Designing an antibody against ribosomal protein mL67

The target is the large ribosomal subunit protein mL67 (mhr1) of Schizosaccharomyces pombe.

Target sequence: MLEKNKYLYIFRHIQTNQVLLSQGNVLKKTALFQLPYPLQKPVAPNGMRPAKLRKDHWVPLLKVEFPNESMFQSVFMQLLNYRKYRSVQPLTSDLLKLPIPVRRRKIMRQEVPNTIADLADILNKEKFPENSVRLQLSDKSDSEYADWPPSVQIDSEEIKLSRGFREKTTVDEAR

Starting antibody Fv: VH: QVTLKESGPTLVKPTQTLTLTCTFSGFSLSKYGVGVAWIRQPPGKALEWLAHIDWDDDKRYYPALKNRLTITKDTSKNQVVLTMTNMDPVDTATYYCARIRYYDSSGYFDYWGQGTLVTVSS VL: EIVLTQSPDFQSVTPKEKVTITCRASQSIGSYIHWYQQKPDQYPKLLIKYASKSFSGVPSRFSGSGSGTDFTLTINSLEAEDAATYYCQQYDSLPLTFGQGTKVEIK

Predicted complex (target, then binder):
Amino acid sequence: MLEKNKYLYIFRHIQTNQVLLSQGNVLKKTALFQLPYPLQKPVAPNGMRPAKLRKDHWVPLLKVEFPNESMFQSVFMQLLNYRKYRSVQPLTSDLLKLPIPVRRRKIMRQEVPNTIADLADILNKEKFPENSVRLQLSDKSDSEYADWPPSVQIDSEEIKLSRGFREKTTVDEAR
Amino acid sequence: QVTLKESGPTLVKPTQTLTLTCTFSGFSLSKYGVGVAWIRQPPGKALEWLAHIDWDDDKRYYPALKNRLTITKDTSKNQVVLTMTNMDPVDTATYYCARIRYYDSSGYFDYWGQGTLVTVSS
Amino acid sequence: EIVLTQSPDFQSVTPKEKVTITCRASQSIGSYIHWYQQKPDQYPKLLIKYASKSFSGVPSRFSGSGSGTDFTLTINSLEAEDAATYYCQQYDSLPLTFGQGTKVEIK
Repeated sequence: MLEKNKYLYIFRHIQTNQVLLSQGNVLKKTALFQLPYPLQKPVAPNGMRPAKLRKDHWVPLLKVEFPNESMFQSVFMQLLNYRKYRSVQPLTSDLLKLPIPVRRRKIMRQEVPNTIADLADILNKEKFPENSVRLQLSDKSDSEYADWPPSVQIDSEEIKLSRGFREKTTVDEAR
Repeated sequence: QVTLKESGPTLVKPTQTLTLTCTFSGFSLSKYGVGVAWIRQPPGKALEWLAHIDWDDDKRYYPALKNRLTITKDTSKNQVVLTMTNMDPVDTATYYCARIRYYDSSGYFDYWGQGTLVTVSS
Repeated sequence: EIVLTQSPDFQSVTPKEKVTITCRASQSIGSYIHWYQQKPDQYPKLLIKYASKSFSGVPSRFSGSGSGTDFTLTINSLEAEDAATYYCQQYDSLPLTFGQGTKVEIK
């Protein structure tokens, strides 16, 4: 009776505030495929996915424990779809007046609150049992980016950096 | 829990400078995705946006009033300050501070202070 | 500057009846319109964001629709506590602007 993964891990880039979704507490290079081009016209280096995963640039943002793997998979796929949908939406006239590097920086800095809002929207629609979804944040004040349904229990303890995001260094160094 | 509260004088004489402080809690302007705005409402009239300041220190002003307005923030104190020069009786209004929240490129005001009535008269 | 014109300015409506408020923008603003409720002597409260997305805690009887220049707020079964002034607000272009408001009273 082995349970498959029922944990969602979300990471934040320390400089750009871009967001990566993960099934594990260690990021894989394939997670970089989640990073979209800038909304309408990809720009060379700043608009492209990085070629290499810099694990020291990504820190825990939040962790979610679902009741089972099926619920995890449903929410994970919906979050990816929300991000894709957002990436193709037309921009406001105000944003379109900005130089592309400035515009892109403003958009990337929205990704943390946008992702948190998307997660809450999905959980509000999913009719999960009361207190069946446990949310833990690295910064508890980030919970104020959304209104959470009764199904969500927000953990009083913040994620400690010494847990949940470091890759095993001894195994990786030889490969 | 997000809260905002306006403070400052309630009575100002014509030509004087008004300084209003918005003190907020439950969020920070040092991170991302939000700003604080000032909006006024003359008695019995519609809402009028005056200015806002974002987490990245981007400042925006209502064009007709920009020469009279200055908005600043102190992220360590969770405060935003509006200064409005050369006050006139037509500026009598309830002044609100509100959090502007950005999602999908546009902004809306999701949390408001209770407002403070500022009366301009001699 | 984008002017938002609401219609009607005032409605007196029997409880349980449907209320429809329109907001017209002077130029296209996509779906970048938001709706607020202001009860007497209170600060405004957000109801609908992005034309049609309900804010958290807003009763399901409130809904919004529209895009481009014509937008609608609907209260499908008016309750006593819904007596208020309703405002639309745009942020497609600066300056940010509000409609003139629509006052809804219980008949």

The site combines helical residues, including R86, D94, Q110 and D118, with nearby loops and an acidic stretch around E144. Numbering is sequential along each chain, and residues without a heavy-chain or light-chain label belong to the target. All structures and binding outcomes here are computed rather than measured. Each variant is made from the working design, the best so far.

Heavy-chain K31 forms salt bridges with D139 and D142. Does heavy-chain K31→R retain, exceed or fall short of the starting design's binding?

Result: It is predicted to retain it, and is not adopted. In a shifted pose, arginine keeps both bridges, hydrogen-bonds to S141 and touches E144. Losses elsewhere, including the bridge from heavy-chain D56 to K106, may offset these additions.

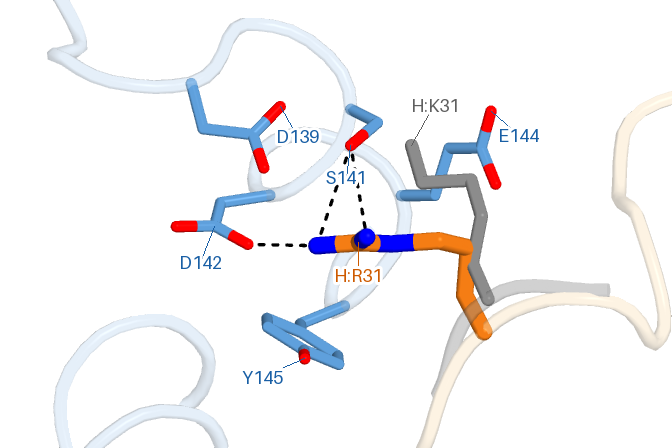
Heavy-chain K31→R near D139, S141, D142 and E144, with the old binder laid onto the new pose, the old side chain gray, the new one orange and target residues blue. Throughout, dashed lines are the polar contacts of just the one model drawn; only those that persist from model to model count as bonds in the text.

Heavy-chain G26 grazes S141 and E144, and heavy-chain S106 grazes T92. Heavy-chain Y32 rests against N17, V112, P113 and Y145 and hydrogen-bonds to D142. Do heavy-chain G26→R, Y32→F and S106→L leave the target bound more firmly?

Result: No, far less firmly by prediction, so they are dropped. No reliable pose emerges, leaving no contacts to explain why. Removing the tyrosine hydroxyl or enlarging either small residue could contribute.

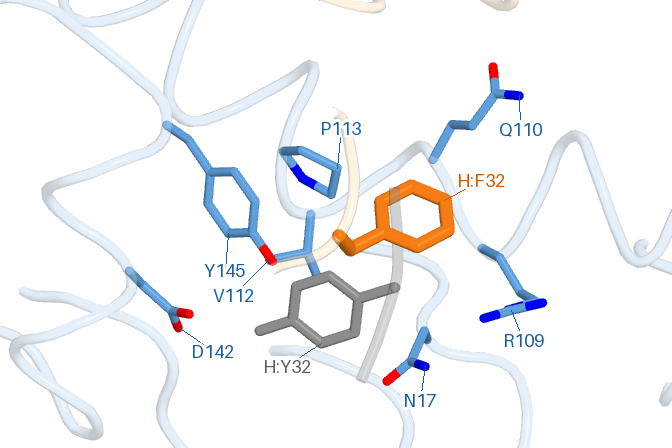
Heavy-chain Y32→F with N17, V112, P113, D142 and Y145.

Heavy-chain S106 only brushes T92, and light-chain K53 has no lasting target contact. Is heavy-chain S106→A with light-chain K53→R a favourable change?

Result: Yes, it is predicted to be favourable, and both mutations enter the working design. The pose shifts, and the arginine lies against Y82 and D121 and forms a salt bridge with D118, while the alanine makes no persistent contact. Arginine's broad, charged tip plausibly suits this aromatic and acidic patch, though it is not tested alone.

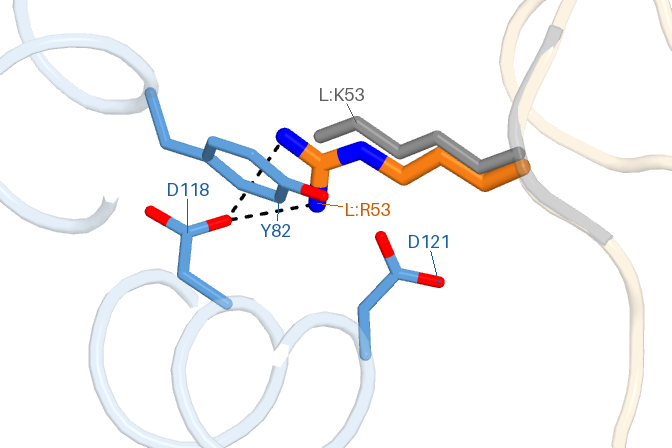
Light-chain K53→R with Y82, D118 and D121, the old binder laid onto the new pose.

Heavy-chain Y32 now touches R109 and P113, heavy-chain R60 pairs with D94, heavy-chain S105 touches L95 and hydrogen-bonds to Q110, and light-chain Y50 rests on Y85. How do heavy-chain Y32→E, R60→K and S105→L with light-chain Y50→E alter the interaction?

Result: The modelled interaction is greatly diminished, and the variant is dropped. Heavy-chain E32 pairs with R109, but heavy-chain K60 loses D94, heavy-chain L105 trades hydrogen bonds for packing, and light-chain E50 scarcely reaches Y85. Heavy-chain Y103 also loses R86 and N114. Together, these losses probably outweigh the new contacts.

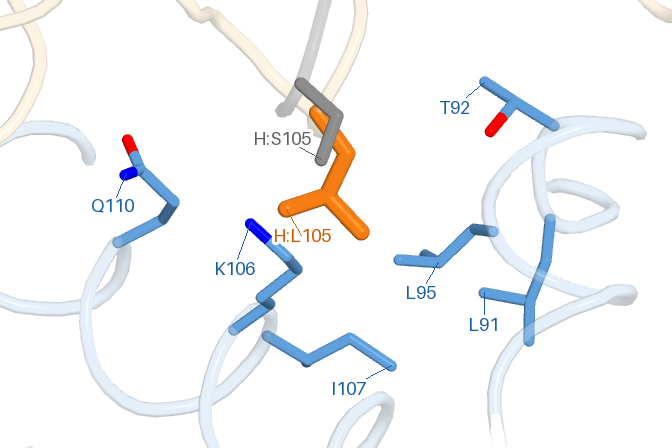
Heavy-chain S105→L with L95, I107 and Q110.

Heavy-chain K31 contacts S141, D142 and Y145. Light-chain S31 hydrogen-bonds to Y85 and Q89, and light-chain D92 to S93. Is heavy-chain K31→W with light-chain S31→K and D92→L predicted to improve on the working design?

Result: No, it is roughly equal and is not kept. The tryptophan leans on E144, while the lysine and leucine preserve backbone hydrogen bonds with Q89 and S93, respectively. Those bonds, and new salt bridges to K106 elsewhere, may cushion the lost side-chain bonds.

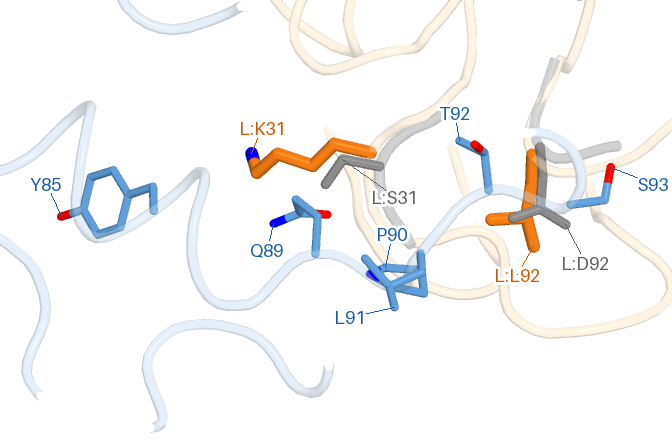
Light-chain D92→L and S31→K with Y85, Q89, P90 and S93.

Heavy-chain Y32 touches R109 and P113, heavy-chain A106 has no stable contact, and light-chain S31 bonds to Y85 and Q89. Gain, loss or no change from heavy-chain Y32→W and A106→S with light-chain S31→Y?

Result: Essentially no change is predicted, and the working design stands. The tryptophan sits against Q110, P113 and Y145, and the new tyrosine against Y85 and Q89. This aromatic packing may only balance the lost hydrogen bonds and a lost salt bridge to D94.

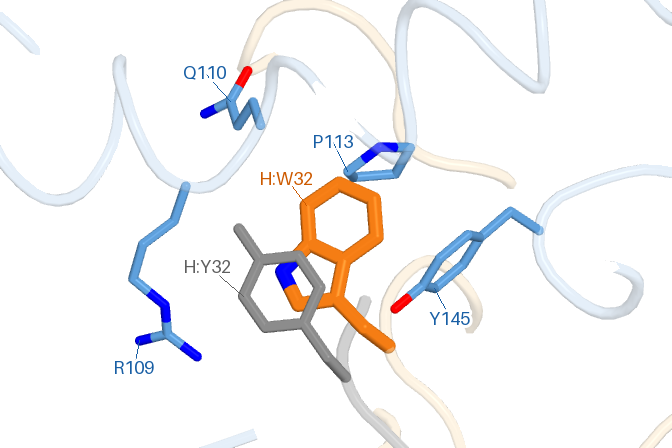
Heavy-chain Y32→W with R109, Q110, P113 and Y145.

Heavy-chain D54, A106 and Y108 lack lasting target contacts, while light-chain S31 bonds to Y85 and Q89. Do heavy-chain D54→Y, A106→S and Y108→W with light-chain S31→Y retain, exceed or fall short of the working design's binding?

Result: They slightly exceed it in the prediction, and all are carried forward. Only light-chain Y31 among them engages the target, lying against Y85 and Q89. Elsewhere, heavy-chain R99 and R101 form salt bridges with D147. These contacts also appear in the previous variant, so they do not by themselves explain the gain.

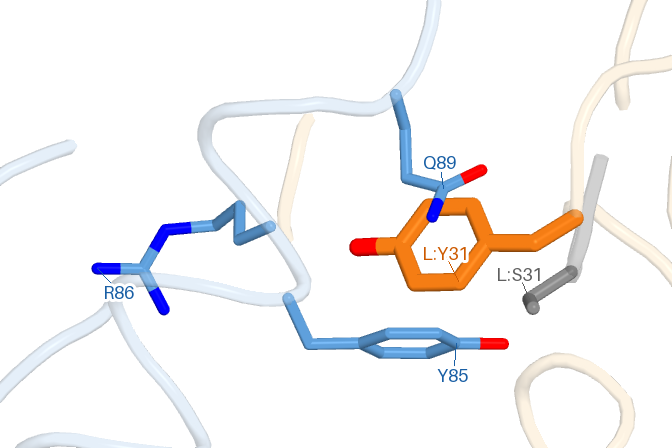
Light-chain S31→Y with Y85, R86 and Q89.

Light-chain S28 just brushes S93. Does light-chain S28→K leave the target bound more firmly?

Result: No, about as firmly by prediction, so serine stays. Lysine also only grazes S93, and its charge apparently finds no partner.

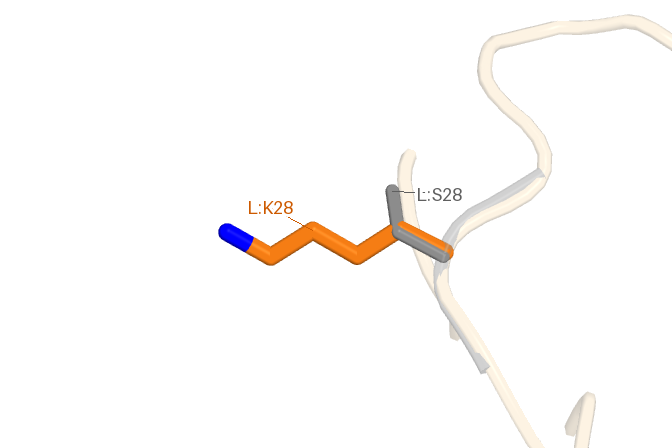
Light-chain S28→K, with no target residue close enough to draw.

Neither heavy-chain S30 nor heavy-chain W108 consistently reaches the target. Are heavy-chain S30→N and W108→Y favourable for binding?

Result: Yes, they are predicted to be slightly favourable, and both join the working design. Neither new residue holds a target contact, so the contacts leave this gain unexplained.

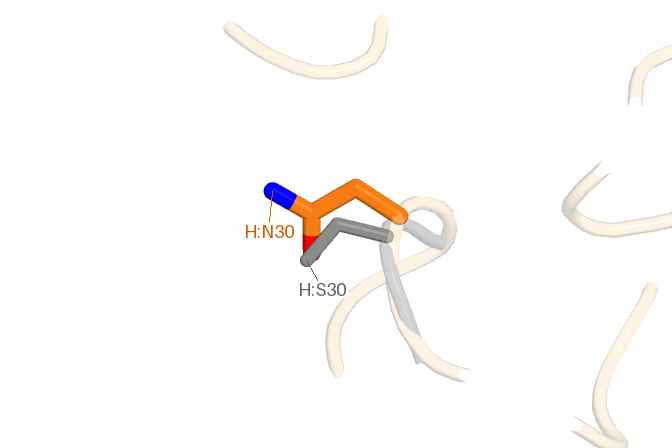
Heavy-chain S30→N, with no target residue near enough to show.

Heavy-chain N30 and S106 have no regular partner on the target. How do heavy-chain N30→S and S106→A alter the interaction?

Result: They leave the computed interaction about the same and are not adopted. Neither replacement engages the target, which may be why these small side chains are interchangeable.

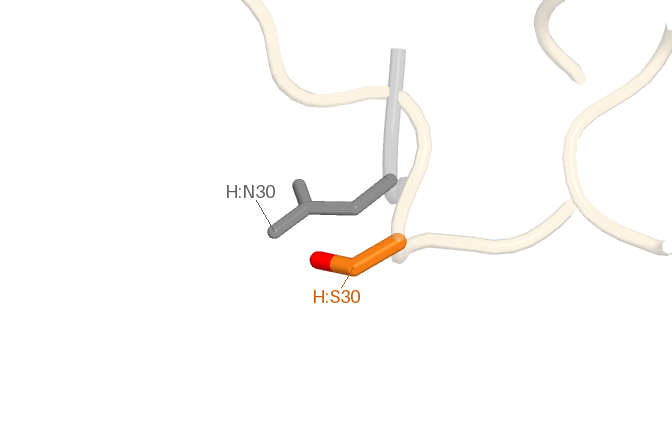
Heavy-chain N30→S, with no target residue within drawing range.

Starting from the same unengaged residues, are heavy-chain N30→S and S106→E predicted to be an improvement?

Result: No, a large step backward, and they are discarded. Neither makes a lasting contact, but the pose shifts, breaking the bridges from heavy-chain K31 to E144 and heavy-chain R99 to D147. Since heavy-chain N30→S is tolerated in the previous variant, glutamate is the likely cause. Its size or charge may disturb how the loop sits.

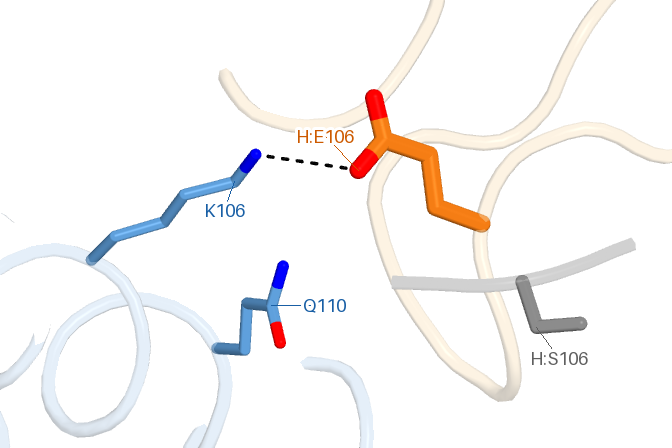
Heavy-chain S106→E with K106 and Q110.

Heavy-chain S28, N30 and I100 make no sustained target contact. Gain, loss or no change from heavy-chain S28→R, N30→T and I100→L?

Result: No appreciable change is predicted, and none is kept. The replacements also stay unengaged. A salt bridge to E144 and a hydrogen bond to Q110 disappear elsewhere, suggesting that neither is essential.

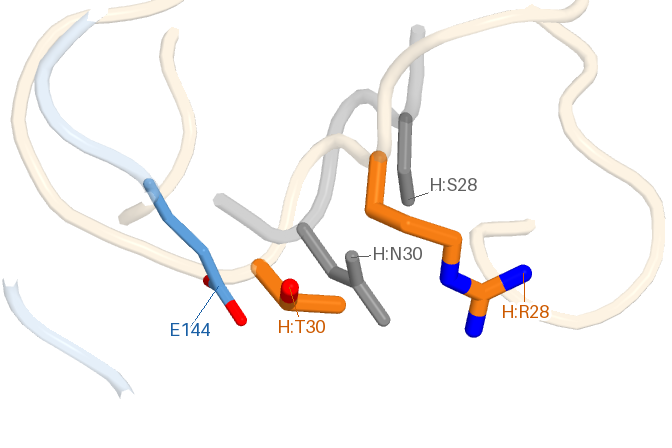
Heavy-chain N30→T and S28→R with E144.

Heavy-chain Y32 rests against P113 and Y145. Heavy-chain Y103 hydrogen-bonds to R86 and D118 and nestles against N114 and A117. Do heavy-chain Y32→I and Y103→E retain, exceed or fall short of the working design's binding?

Result: They are predicted to fall short, and are dropped. The isoleucine touches R109 and makes a backbone hydrogen bond with Y145. The glutamate loses the tyrosine's network and puts a negative charge beside D118. That loss and repulsion are a plausible cause, although the mutations are not separated.

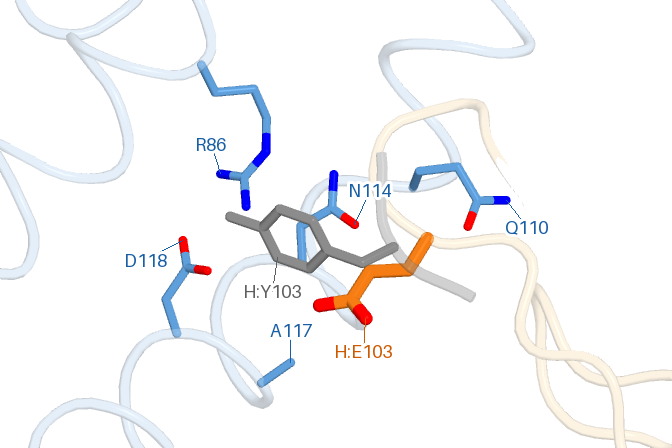
Heavy-chain Y103→E with R86, N114, A117 and D118.

Heavy-chain N30 and I100 lack stable contacts, and light-chain Y91 grazes T92 and D94. Do heavy-chain N30→S and I100→L with light-chain Y91→W leave the target bound more firmly?

Result: No, about as firmly in the model, and they are not adopted. The heavy-chain replacements remain unengaged and the tryptophan only skims T92, so its larger ring probably adds little.

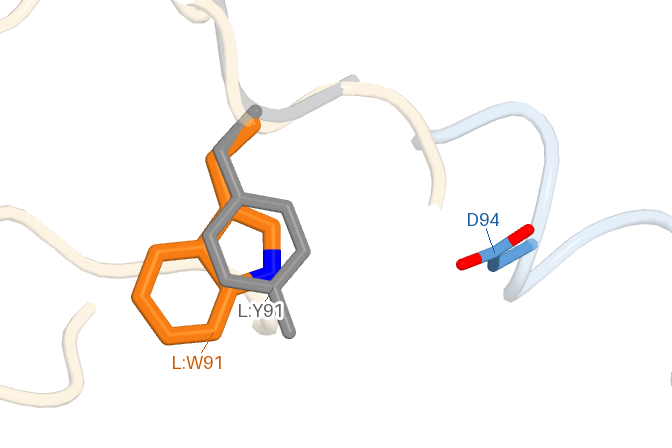
Light-chain Y91→W with D94.

The best design overall carries heavy-chain S30→N and D54→Y with light-chain S31→Y and K53→R. Its predicted binding is far better than the starting design's, and its interface is modelled with confidence.

Final sequence: VH: QVTLKESGPTLVKPTQTLTLTCTFSGFSLNKYGVGVAWIRQPPGKALEWLAHIYWDDDKRYYPALKNRLTITKDTSKNQVVLTMTNMDPVDTATYYCARIRYYDSSGYFDYWGQGTLVTVSS VL: EIVLTQSPDFQSVTPKEKVTITCRASQSIGYYIHWYQQKPDQYPKLLIKYASRSFSGVPSRFSGSGSGTDFTLTINSLEAEDAATYYCQQYDSLPLTFGQGTKVEIK

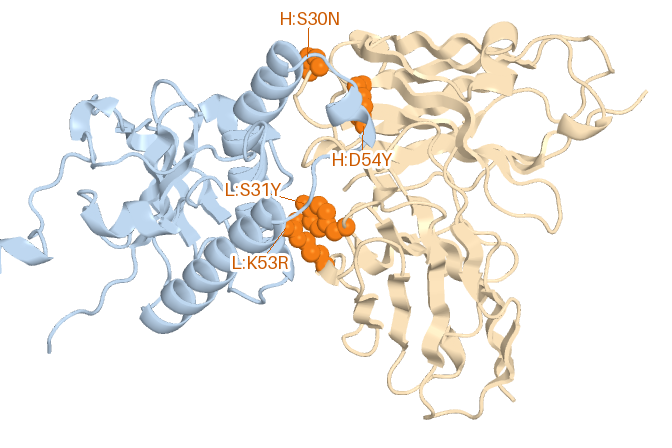
The final complex, with the target pale blue, the binder pale orange and side chains that differ from the start as orange spheres.

What does this target want from a binder? The predictions favor tyrosine at heavy-chain 103, bonding to R86 and D118, and arginine at light-chain 53, reaching Y82 and D118. Small, polar heavy-chain S105 bonds to Q110, while positive heavy-chain R99 and R101 pair with D147. Aromatic rings appear to suit heavy-chain 32, against P113 and Y145, and light-chain 31, against Y85 and Q89. Light-chain 92 holds S93 partly through its backbone and, like heavy-chain 31, tolerates substitution.

The predictions also favor keeping heavy-chain 106 small, as serine or alanine, and avoiding glutamate there. With less certainty, because the mutations come in groups, they argue against glutamate at heavy-chain 103, leucine at heavy-chain 105 or 106, and giving up the ring at heavy-chain 32.